# Refining a minibinder against a cupin domain

The target is a cupin type-2 domain-containing protein from Micromonosporaceae: MDRGGFRRYDEPGFRTHNEPGPHTHTVPEVFCIFQGSGTIEINGARADRFTAGDVLLIEPGEDHHLISEGDEPLVFSWMHLLP

The starting design is a 94-residue minibinder: FRLFKGEESPGIDSPEEKEEFKRRLAEALGISPDKIEISEDVKISAKQSDLMIDFIRMYVRENPEALSEDFSENSFRQQLAEILSRNFGITIKQ

Here is the predicted structure of the unmutated complex.
């Protein structure tokens, strides 16, 4: 019943969920960026850049990946928005 | 998807907003509000503060051991305290 957590990636260029196939959820997901910067990919395309203090809301069904592109480790929380 | 930039989002600036956030954070963590110090230079948007509270409440509910002091270097409490101090100007006292 895991509904959220923290993630830390020390290496530049790290791409979340880098296994084959899309990464999607049936519910919305929120990322709170606590440290670092990078790019959010949505449905296979670079969609925008984020930095610490930003919040990302991912809609159900969107294939999404965060890519660490800064000099600091990427640290964020994630949460699935369930009833 | 939507991206909410922290620099462009309303912050928690007033003493009233800071006290309310402190109270909610303390309740979510199961500690006294006196254990939380909010810097004058606190850097957290109102949206991120609300989501942080919601995240903590949900995470503790799903992981009852998250607030246990028997975790060593990787405890949720320890990691959260470091993030808050380093990036948001919020200190959780022992």
């Amino acid at each position: 019943m895991d509904r959220g957590g923290f993630r830390r990636y020390d290496e530049p260029g790290f791409r979340t969920h880098n296994e084959p196939g899309p990464h999607t959820h049936t519910v919305p997901e929120v990322f709170c960026i606590f440290q670092g910067s990078g790019t959010i990919e949505i449905n296979g395309a670079r969609a925008d850049r984020f930095t610490a203090g930003d919040v990302l809301l991912i809609e159900p069904g969107e294939d999404h990946h965060l890519i660490s592109e800064g000099d600091e480790p990427l640290v964020f929380s994630w949460m699935h928005l369930l009833p | 998807f939507r991206l909410f930039k922290g620099e462009e989002s309303p912050g928690i600036d007033s003493p009233e907003e800071k006290e309310e956030f402190k109270r909610r954070l303390a309740e979510a963590l199961g500690i006294s509000p006196d254990k939380i110090e909010i810097s004058e230079d606190v850097k957290i948007s109102a949206k991120q503060s609300d989501l942080m509270i919601d995240f903590i409440r949900m995470y503790v509910r799903e992981n009852p051991e998250a607030l246990s002091e028997d975790f060593s270097e990787n405890s949720f409490r320890q990691q959260l305290a470091e993030i808050l101090s380093r990036n948001f100007g919020i200190t959780i006292k022992q």

The site lies mostly on the target's β-strands. The binder's first strand pairs with the backbone of target Val55 and Leu57, while its second and third helices cover a largely nonpolar surface that includes target Phe6, Cys32, Phe34, Val75 and Met79.

All structures and binding outcomes here are computed, not measured. Each design adds mutations to the best binder so far, called the reference, and they carry forward only if that design becomes the new reference.

## The second helix and the paired strand

The first design carries F55N, in the second helix, where binder Phe55 rests against target Gly5, Phe6, Ser77 and Met79. With F55N, the modelled complex seems more loosely bound. The asparagine hydrogen-bonds to target Ser77 and still meets Met79, but leaves Gly5 and Phe6. The new bond probably cannot repay the lost nonpolar contact.

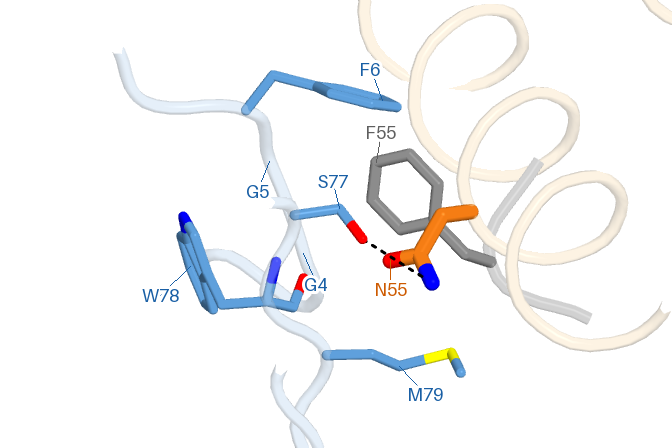
F55N near target Gly5, Phe6, Ser77 and Met79, with the old side chain gray, the new one orange and target residues blue. Each close-up shows one of several predicted models, with close polar atoms joined by dashes; the text counts only contacts that most of the models share.

L3F/F55N repeats that mutation and enlarges binder Leu3, a strand residue touching target Asp48, Asp54 and Leu56. The model suggests that the pair leaves affinity lower than before. No reliable bound structure emerges, so the effect of the added ring cannot be read from contacts.

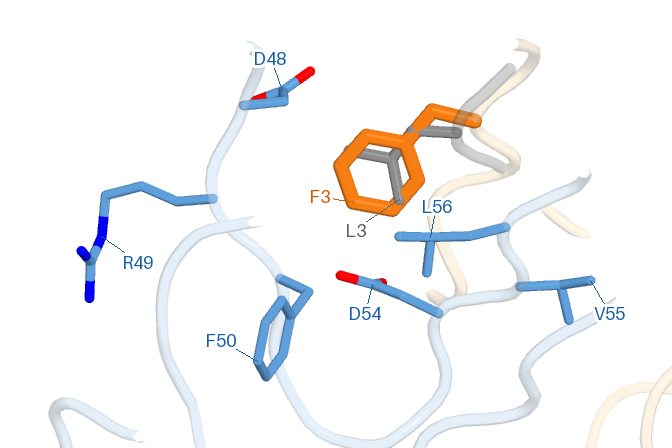
L3F beside target Asp48, Asp54 and Leu56.

F1M/F55M/Y59A removes the rings of binder Phe55, of Tyr59, which touches target Gly5, and of Phe1, which lies against target Ile40, Ile42, Ala47 and Ile58. With these mutations, the predicted association seems to hold, and the reference stays. In a shifted pose, binder Met1 keeps target Ile42, binder Ala59 grazes target Met79, and binder Met55 meets target Phe6, Cys32, Phe34 and Ser77. Flexible, nonpolar methionine may be a workable substitute at position 55.

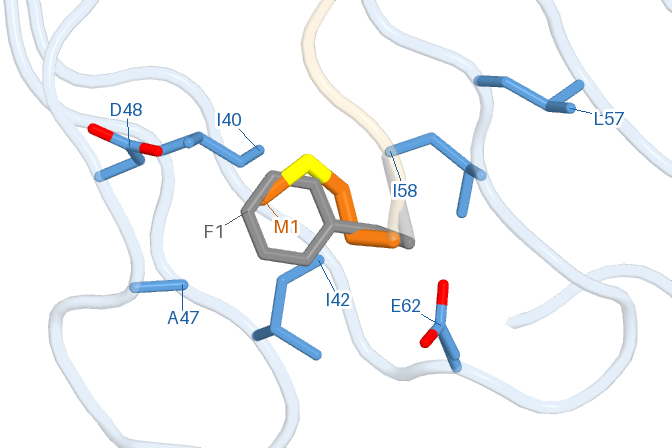
F1M among target Ile40, Ile42, Ala47 and Ile58.

L3I/D54P/N87V changes binder Leu3 in the strand, Asp54, which touches target Met79, and Asn87, which hydrogen-bonds to target Gln35 and the Phe34 backbone. Edited this way, the binder is expected to bind less strongly. The isoleucine stays against target Asp54 and Leu56, but the proline has no lasting contact and the valine only brushes target Gln35. Lost hydrogen bonds and a proline within a helix are both plausible costs.

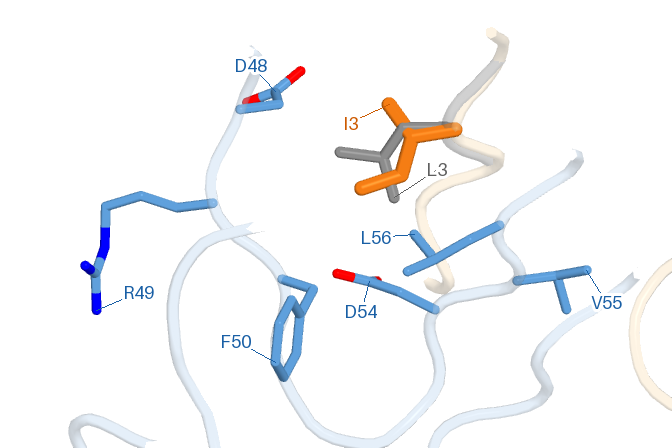
L3I beside target Phe50, Asp54 and Leu56.

Q48T/F55L/F88R alters binder Phe55 along with Gln48 and Phe88. The glutamine touches target Gly53 and Val55 and hydrogen-bonds to the Ile33 backbone, while binder Phe88 leans on target Phe34. This variant's affinity is estimated to be far lower than the reference's. The binder cannot be placed with confidence, so the cause is uncertain, though a charge beside target Phe34 may be unwelcome.

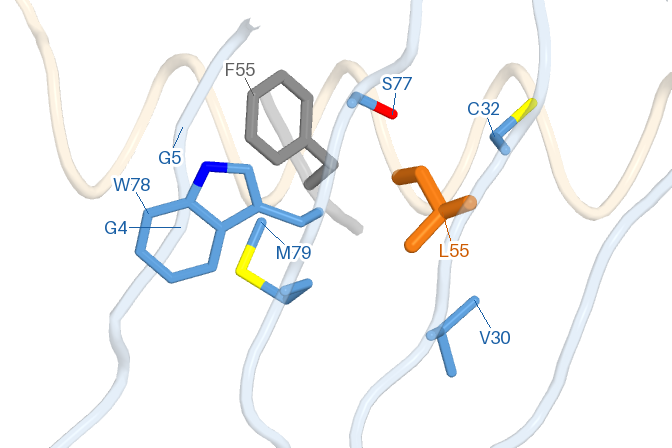
F55L near target Gly5, Cys32, Ser77 and Met79.

F1S/L3I/R86K replaces binder Phe1 among the target's isoleucines, Leu3 beside target Leu56, and Arg86, which forms a salt bridge with target Glu72. Evaluated together, these mutations help predicted binding, and the design becomes the reference. Binder Ser1 retains contact with target Ile42 and a backbone hydrogen bond to target Glu62, while the isoleucine and lysine keep their predecessors' partners. A ring at position 1 appears dispensable, but the contacts do not explain the gain.

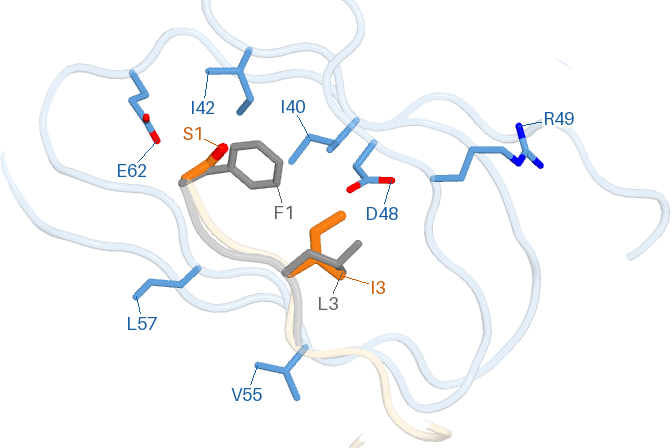
F1S and L3I near target Ile42, Asp48, Val55 and Glu62.

## Around target Phe6 and Phe34, and the binder's N-terminus

Q79V changes binder Gln79, which lies against target Phe6 from the third helix. With Q79V, the modelled complex seems much more loosely bound. Valine still touches that ring, although binder Leu51 loses target Met79. So small a change in contacts hardly explains the drop; valine's β-branched shape may suit the helix poorly.

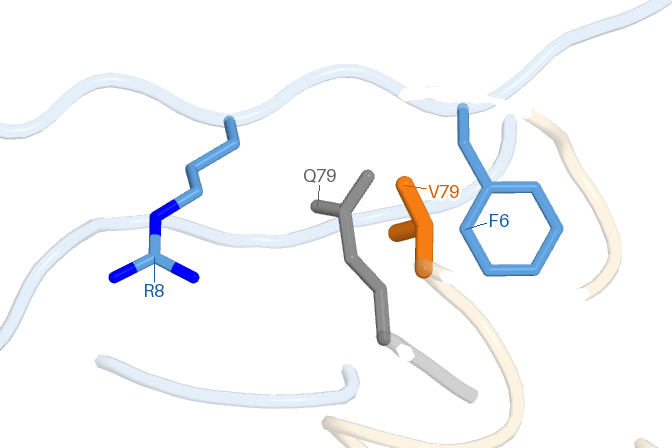
Q79V beside target Phe6 and Arg8.

S1H/F55I replaces binder Ser1, next to target Ile42, and Phe55, which spans target Gly5, Phe6, Ser77 and Met79. The model suggests that this leaves affinity far lower than before. It gives no dependable pose. Isoleucine might fill the ring's space badly, but the histidine could also be responsible.

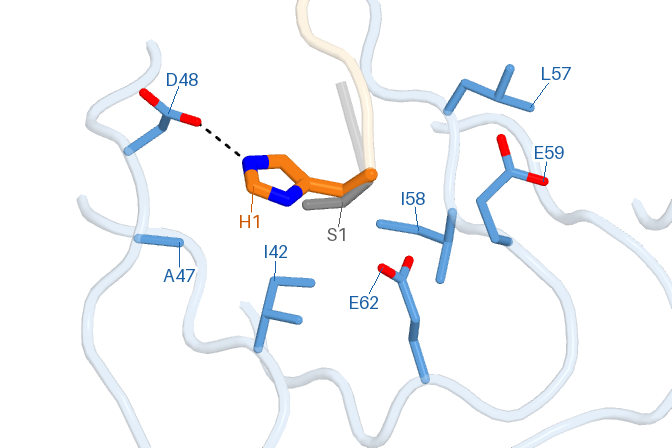
S1H near target Ile42, Ile58 and Glu62.

Q48F/I83L changes both contacting helices. Binder Gln48 touches target Cys32, Gly53 and Val55 and bonds to the Ile33 backbone, while binder Ile83 meets target Phe6, Phe34 and Val75. With this pair, the predicted association seems to improve, making it the reference. The binder shifts, placing its Phe48 against target Phe34 and its Leu83 against target Phe6 and Val75. Contact between aromatic rings may outweigh the lost hydrogen bond, though neither mutation is tested alone.

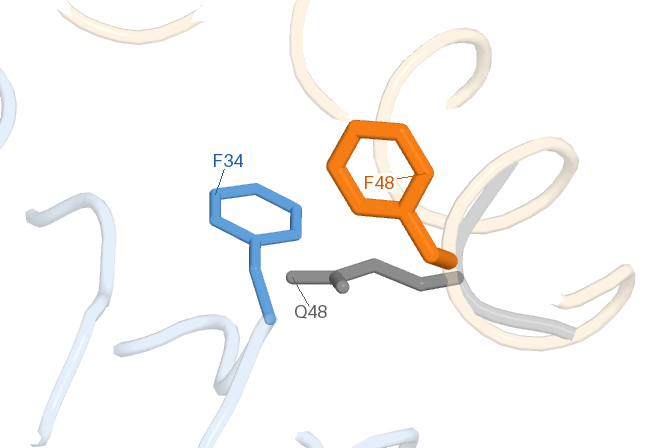
Q48F beside target Phe34, with the old binder laid onto the new pose.

Q79M returns to binder Gln79, which now hydrogen-bonds to the backbone of target Phe6. With this mutation, the binder is expected to bind less strongly. Methionine touches target Gly5 instead, and binder Phe55 loses target Trp78. Neither valine nor methionine offers glutamine's polar amide, which suggests that this group is useful here.

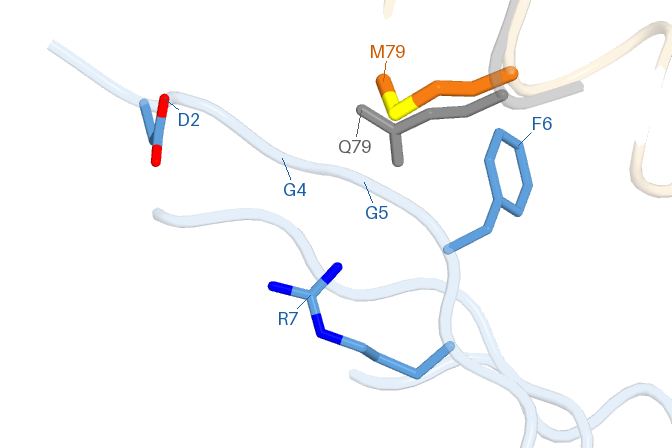
Q79M near target Gly5, Phe6 and Arg7.

F4Y adds a hydroxyl to binder Phe4, which touches target Val55 and Leu57 and pairs with the Val55 backbone. The variant's affinity is estimated to be close to that of the reference, which is retained. Tyrosine loses target Leu57 but keeps both interactions with Val55. The strand pairing is probably indifferent to the hydroxyl.

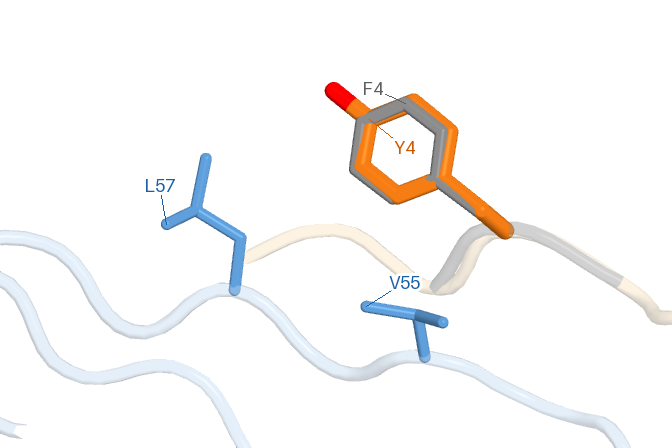
F4Y beside target Val55 and Leu57.

K5G/F48L/M52F replaces binder Lys5, salt-bridged to target Asp54, along with binder Phe48 and Met52, both against target Phe34. In the computed evaluation, the combination hurts binding. Both new helix residues still reach target Phe34, but the glycine only skims target Gly53 and Asp54. The missing salt bridge is a likely cost, though it cannot be separated from the helix changes.

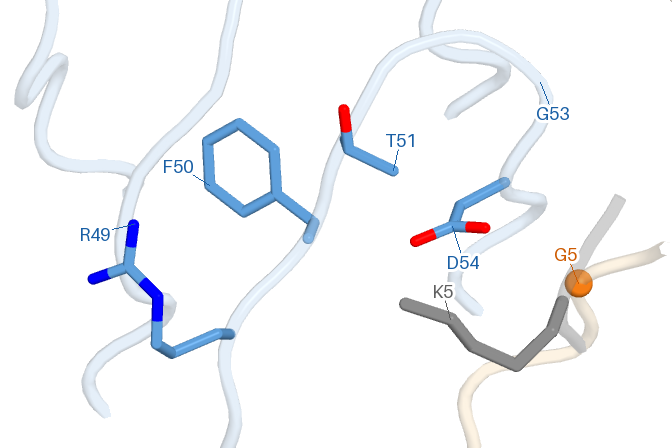
K5G near target Arg49, Gly53 and Asp54.

## The helical face and its edges

L51I moves a branch in binder Leu51, which sits against target Cys32, Phe34 and Gly53. With L51I, the modelled complex seems far more loosely bound. Isoleucine keeps the same partners, although binder Met52 loses target Phe6. The contacts say little about so large an effect; branching close to the backbone may disturb the helix or its fit.

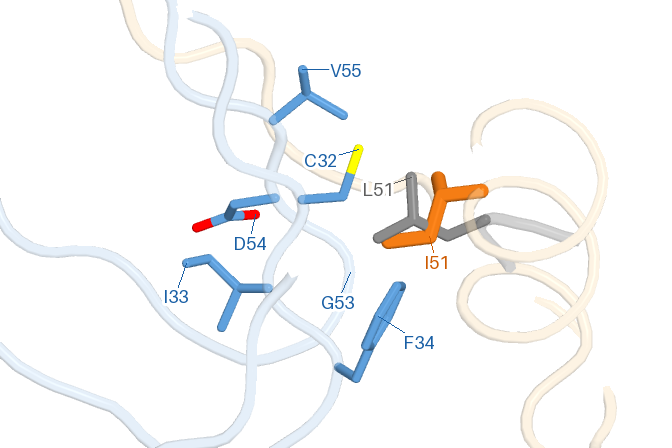
L51I against target Cys32, Phe34 and Gly53.

G6L/L83Y enlarges binder Gly6, whose backbone bonds to target Asp54, and Leu83, which touches target Phe6 and Val75. The model suggests that these mutations leave affinity much lower than before. The new leucine meets target Gly53 but loses the hydrogen bond, while the tyrosine adds target Phe34. The loop may need glycine's flexibility, or the tyrosine may crowd its site.

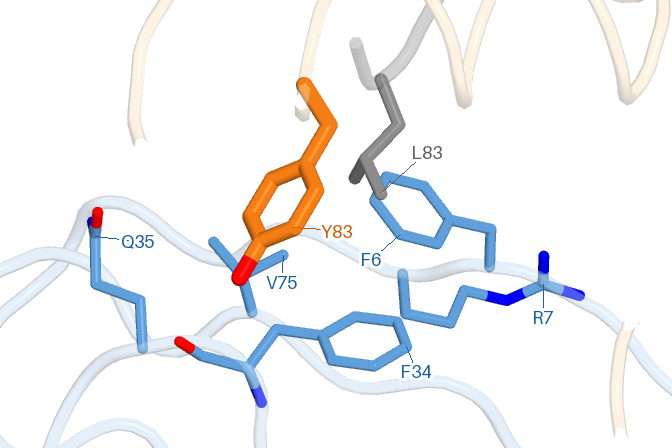
L83Y among target Phe6, Phe34 and Val75.

L83R/F88M changes binder Leu83 and Phe88, which both touch target Val75. With this pair, the predicted association seems to deteriorate sharply. Arginine keeps only target Phe6, methionine finds no stable partner, and binder Leu51 and Phe55 both lose target Cys32. Adding a charge while removing a ring probably leaves this nonpolar patch poorly covered.

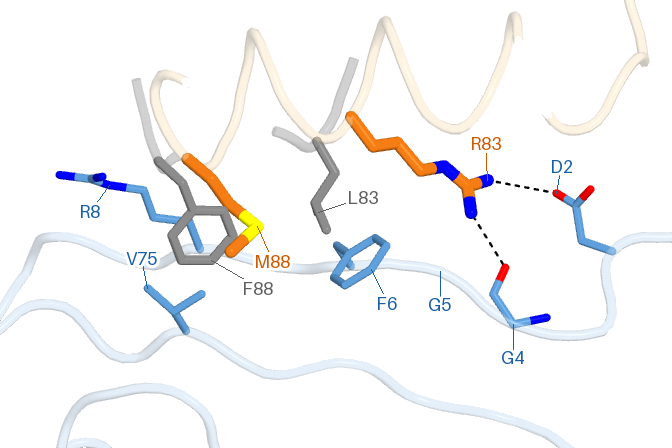
L83R and F88M with target Phe6, Arg8 and Val75, the old binder overlaid on the new pose.

Y59V shrinks binder Tyr59, a second-helix residue now touching target Gly4 and Met79. So mutated, the binder is predicted to bind more strongly, and it becomes the reference. Valine itself makes no persistent contact, but the pose shifts: binder Phe48 gains target Cys32 and Ile33, and binder Lys47 reaches target Val55, while binder Leu51 leaves target Phe34 and Gly53. Removing the bulky ring may let the helix settle more favorably. The earlier Y59A came with other mutations, which could have masked a similar benefit.

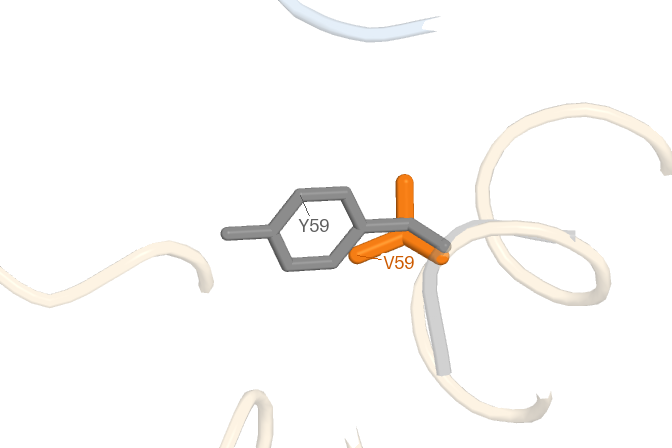
Y59V with the old binder laid onto the new pose and no target residue near enough to draw.

L83Y/N87D changes binder Leu83, now against target Phe6, Phe34, Gln35 and Val75, and binder Asn87, hydrogen-bonded to target Gln35 and the Phe34 backbone. The variant's affinity is estimated to be far below the reference's. Aspartate trades those bonds for a salt bridge with target Arg8, and in the shifted pose binder Phe48 loses target Cys32 and Ile33. The trade may be a poor one, or tyrosine too bulky; neither design containing L83Y isolates it.

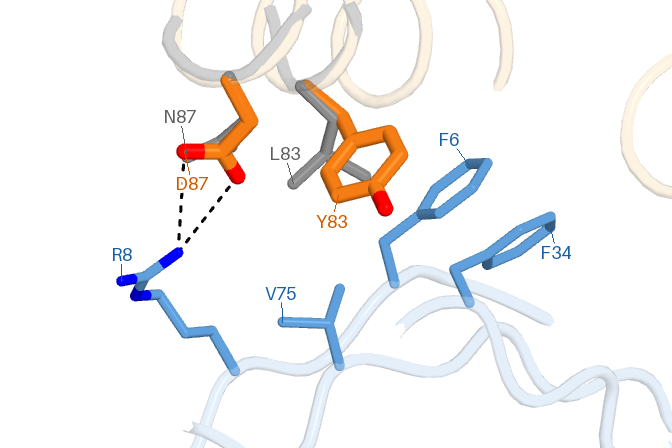
L83Y and N87D near target Phe6, Arg8, Phe34 and Val75, with the old binder superimposed on the new pose.

S1R/L83I restores isoleucine in place of binder Leu83 in that same patch and replaces binder Ser1, which touches target Ile42 and bonds to target Glu62. On evaluation, the pair hurts predicted binding. Arginine holds neither of serine's contacts, and isoleucine keeps target Phe34, Gln35 and Val75 but misses Phe6. Either loss could contribute.

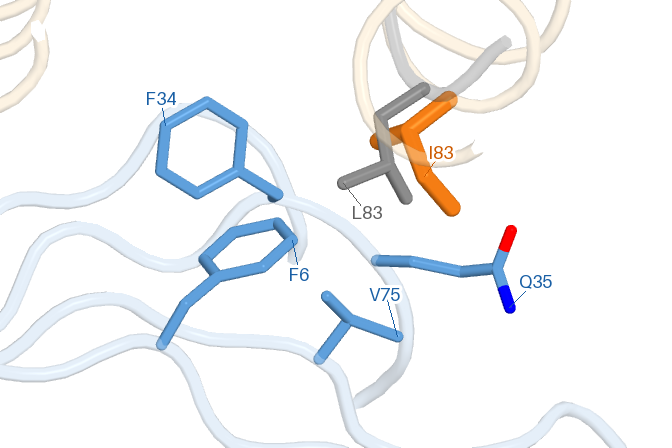
L83I among target Phe6, Phe34, Gln35 and Val75.

## The whole interface

The best design overall carries F1S/L3I/Q48F/Y59V/I83L/R86K. It is predicted to bind far better than the starting design, and its interface is modelled with confidence.

Its sequence is: SRIFKGEESPGIDSPEEKEEFKRRLAEALGISPDKIEISEDVKISAKFSDLMIDFIRMVVRENPEALSEDFSENSFRQQLAELLSKNFGITIKQ

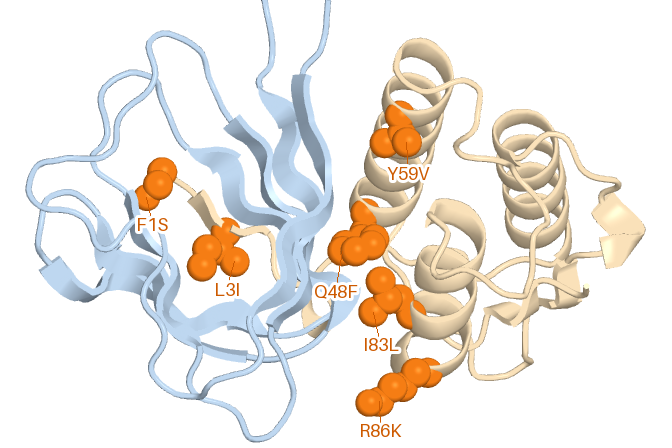
The final complex, with the target pale blue, the binder pale orange and side chains that differ from the start as orange spheres.

Along the strand, the predictions favor keeping binder Arg2 and Phe4 paired with the backbone of target Leu57 and Val55, with an aliphatic residue at position 3 and either phenylalanine or tyrosine at 4. Binder Lys5 and Gly6 both engage target Asp54 and seem worth preserving. Serine suffices at position 1.

On the helices, they favor a nonpolar face over target Phe6, Cys32, Phe34, Val75 and Met79. The binder supplies it with phenylalanine at 48, 55 and 88, methionine at 52 and leucine at 51 and 83, while valine is preferred to tyrosine at 59. Polar residues border this face: binder Asn87 bonds to target Gln35 and the Phe34 backbone, and binder Lys86 pairs with target Glu72. Glutamine is favored at 79, although it shows no target contact in the final pose.

The clearest mutations to avoid are those that lower predicted affinity on their own: F55N, Q79M and especially Q79V and L51I. The evidence against arginine at 83 or 88, tyrosine at 83, proline at 54 and replacing binder Asn87 is less direct, because each comes only in combination with other mutations.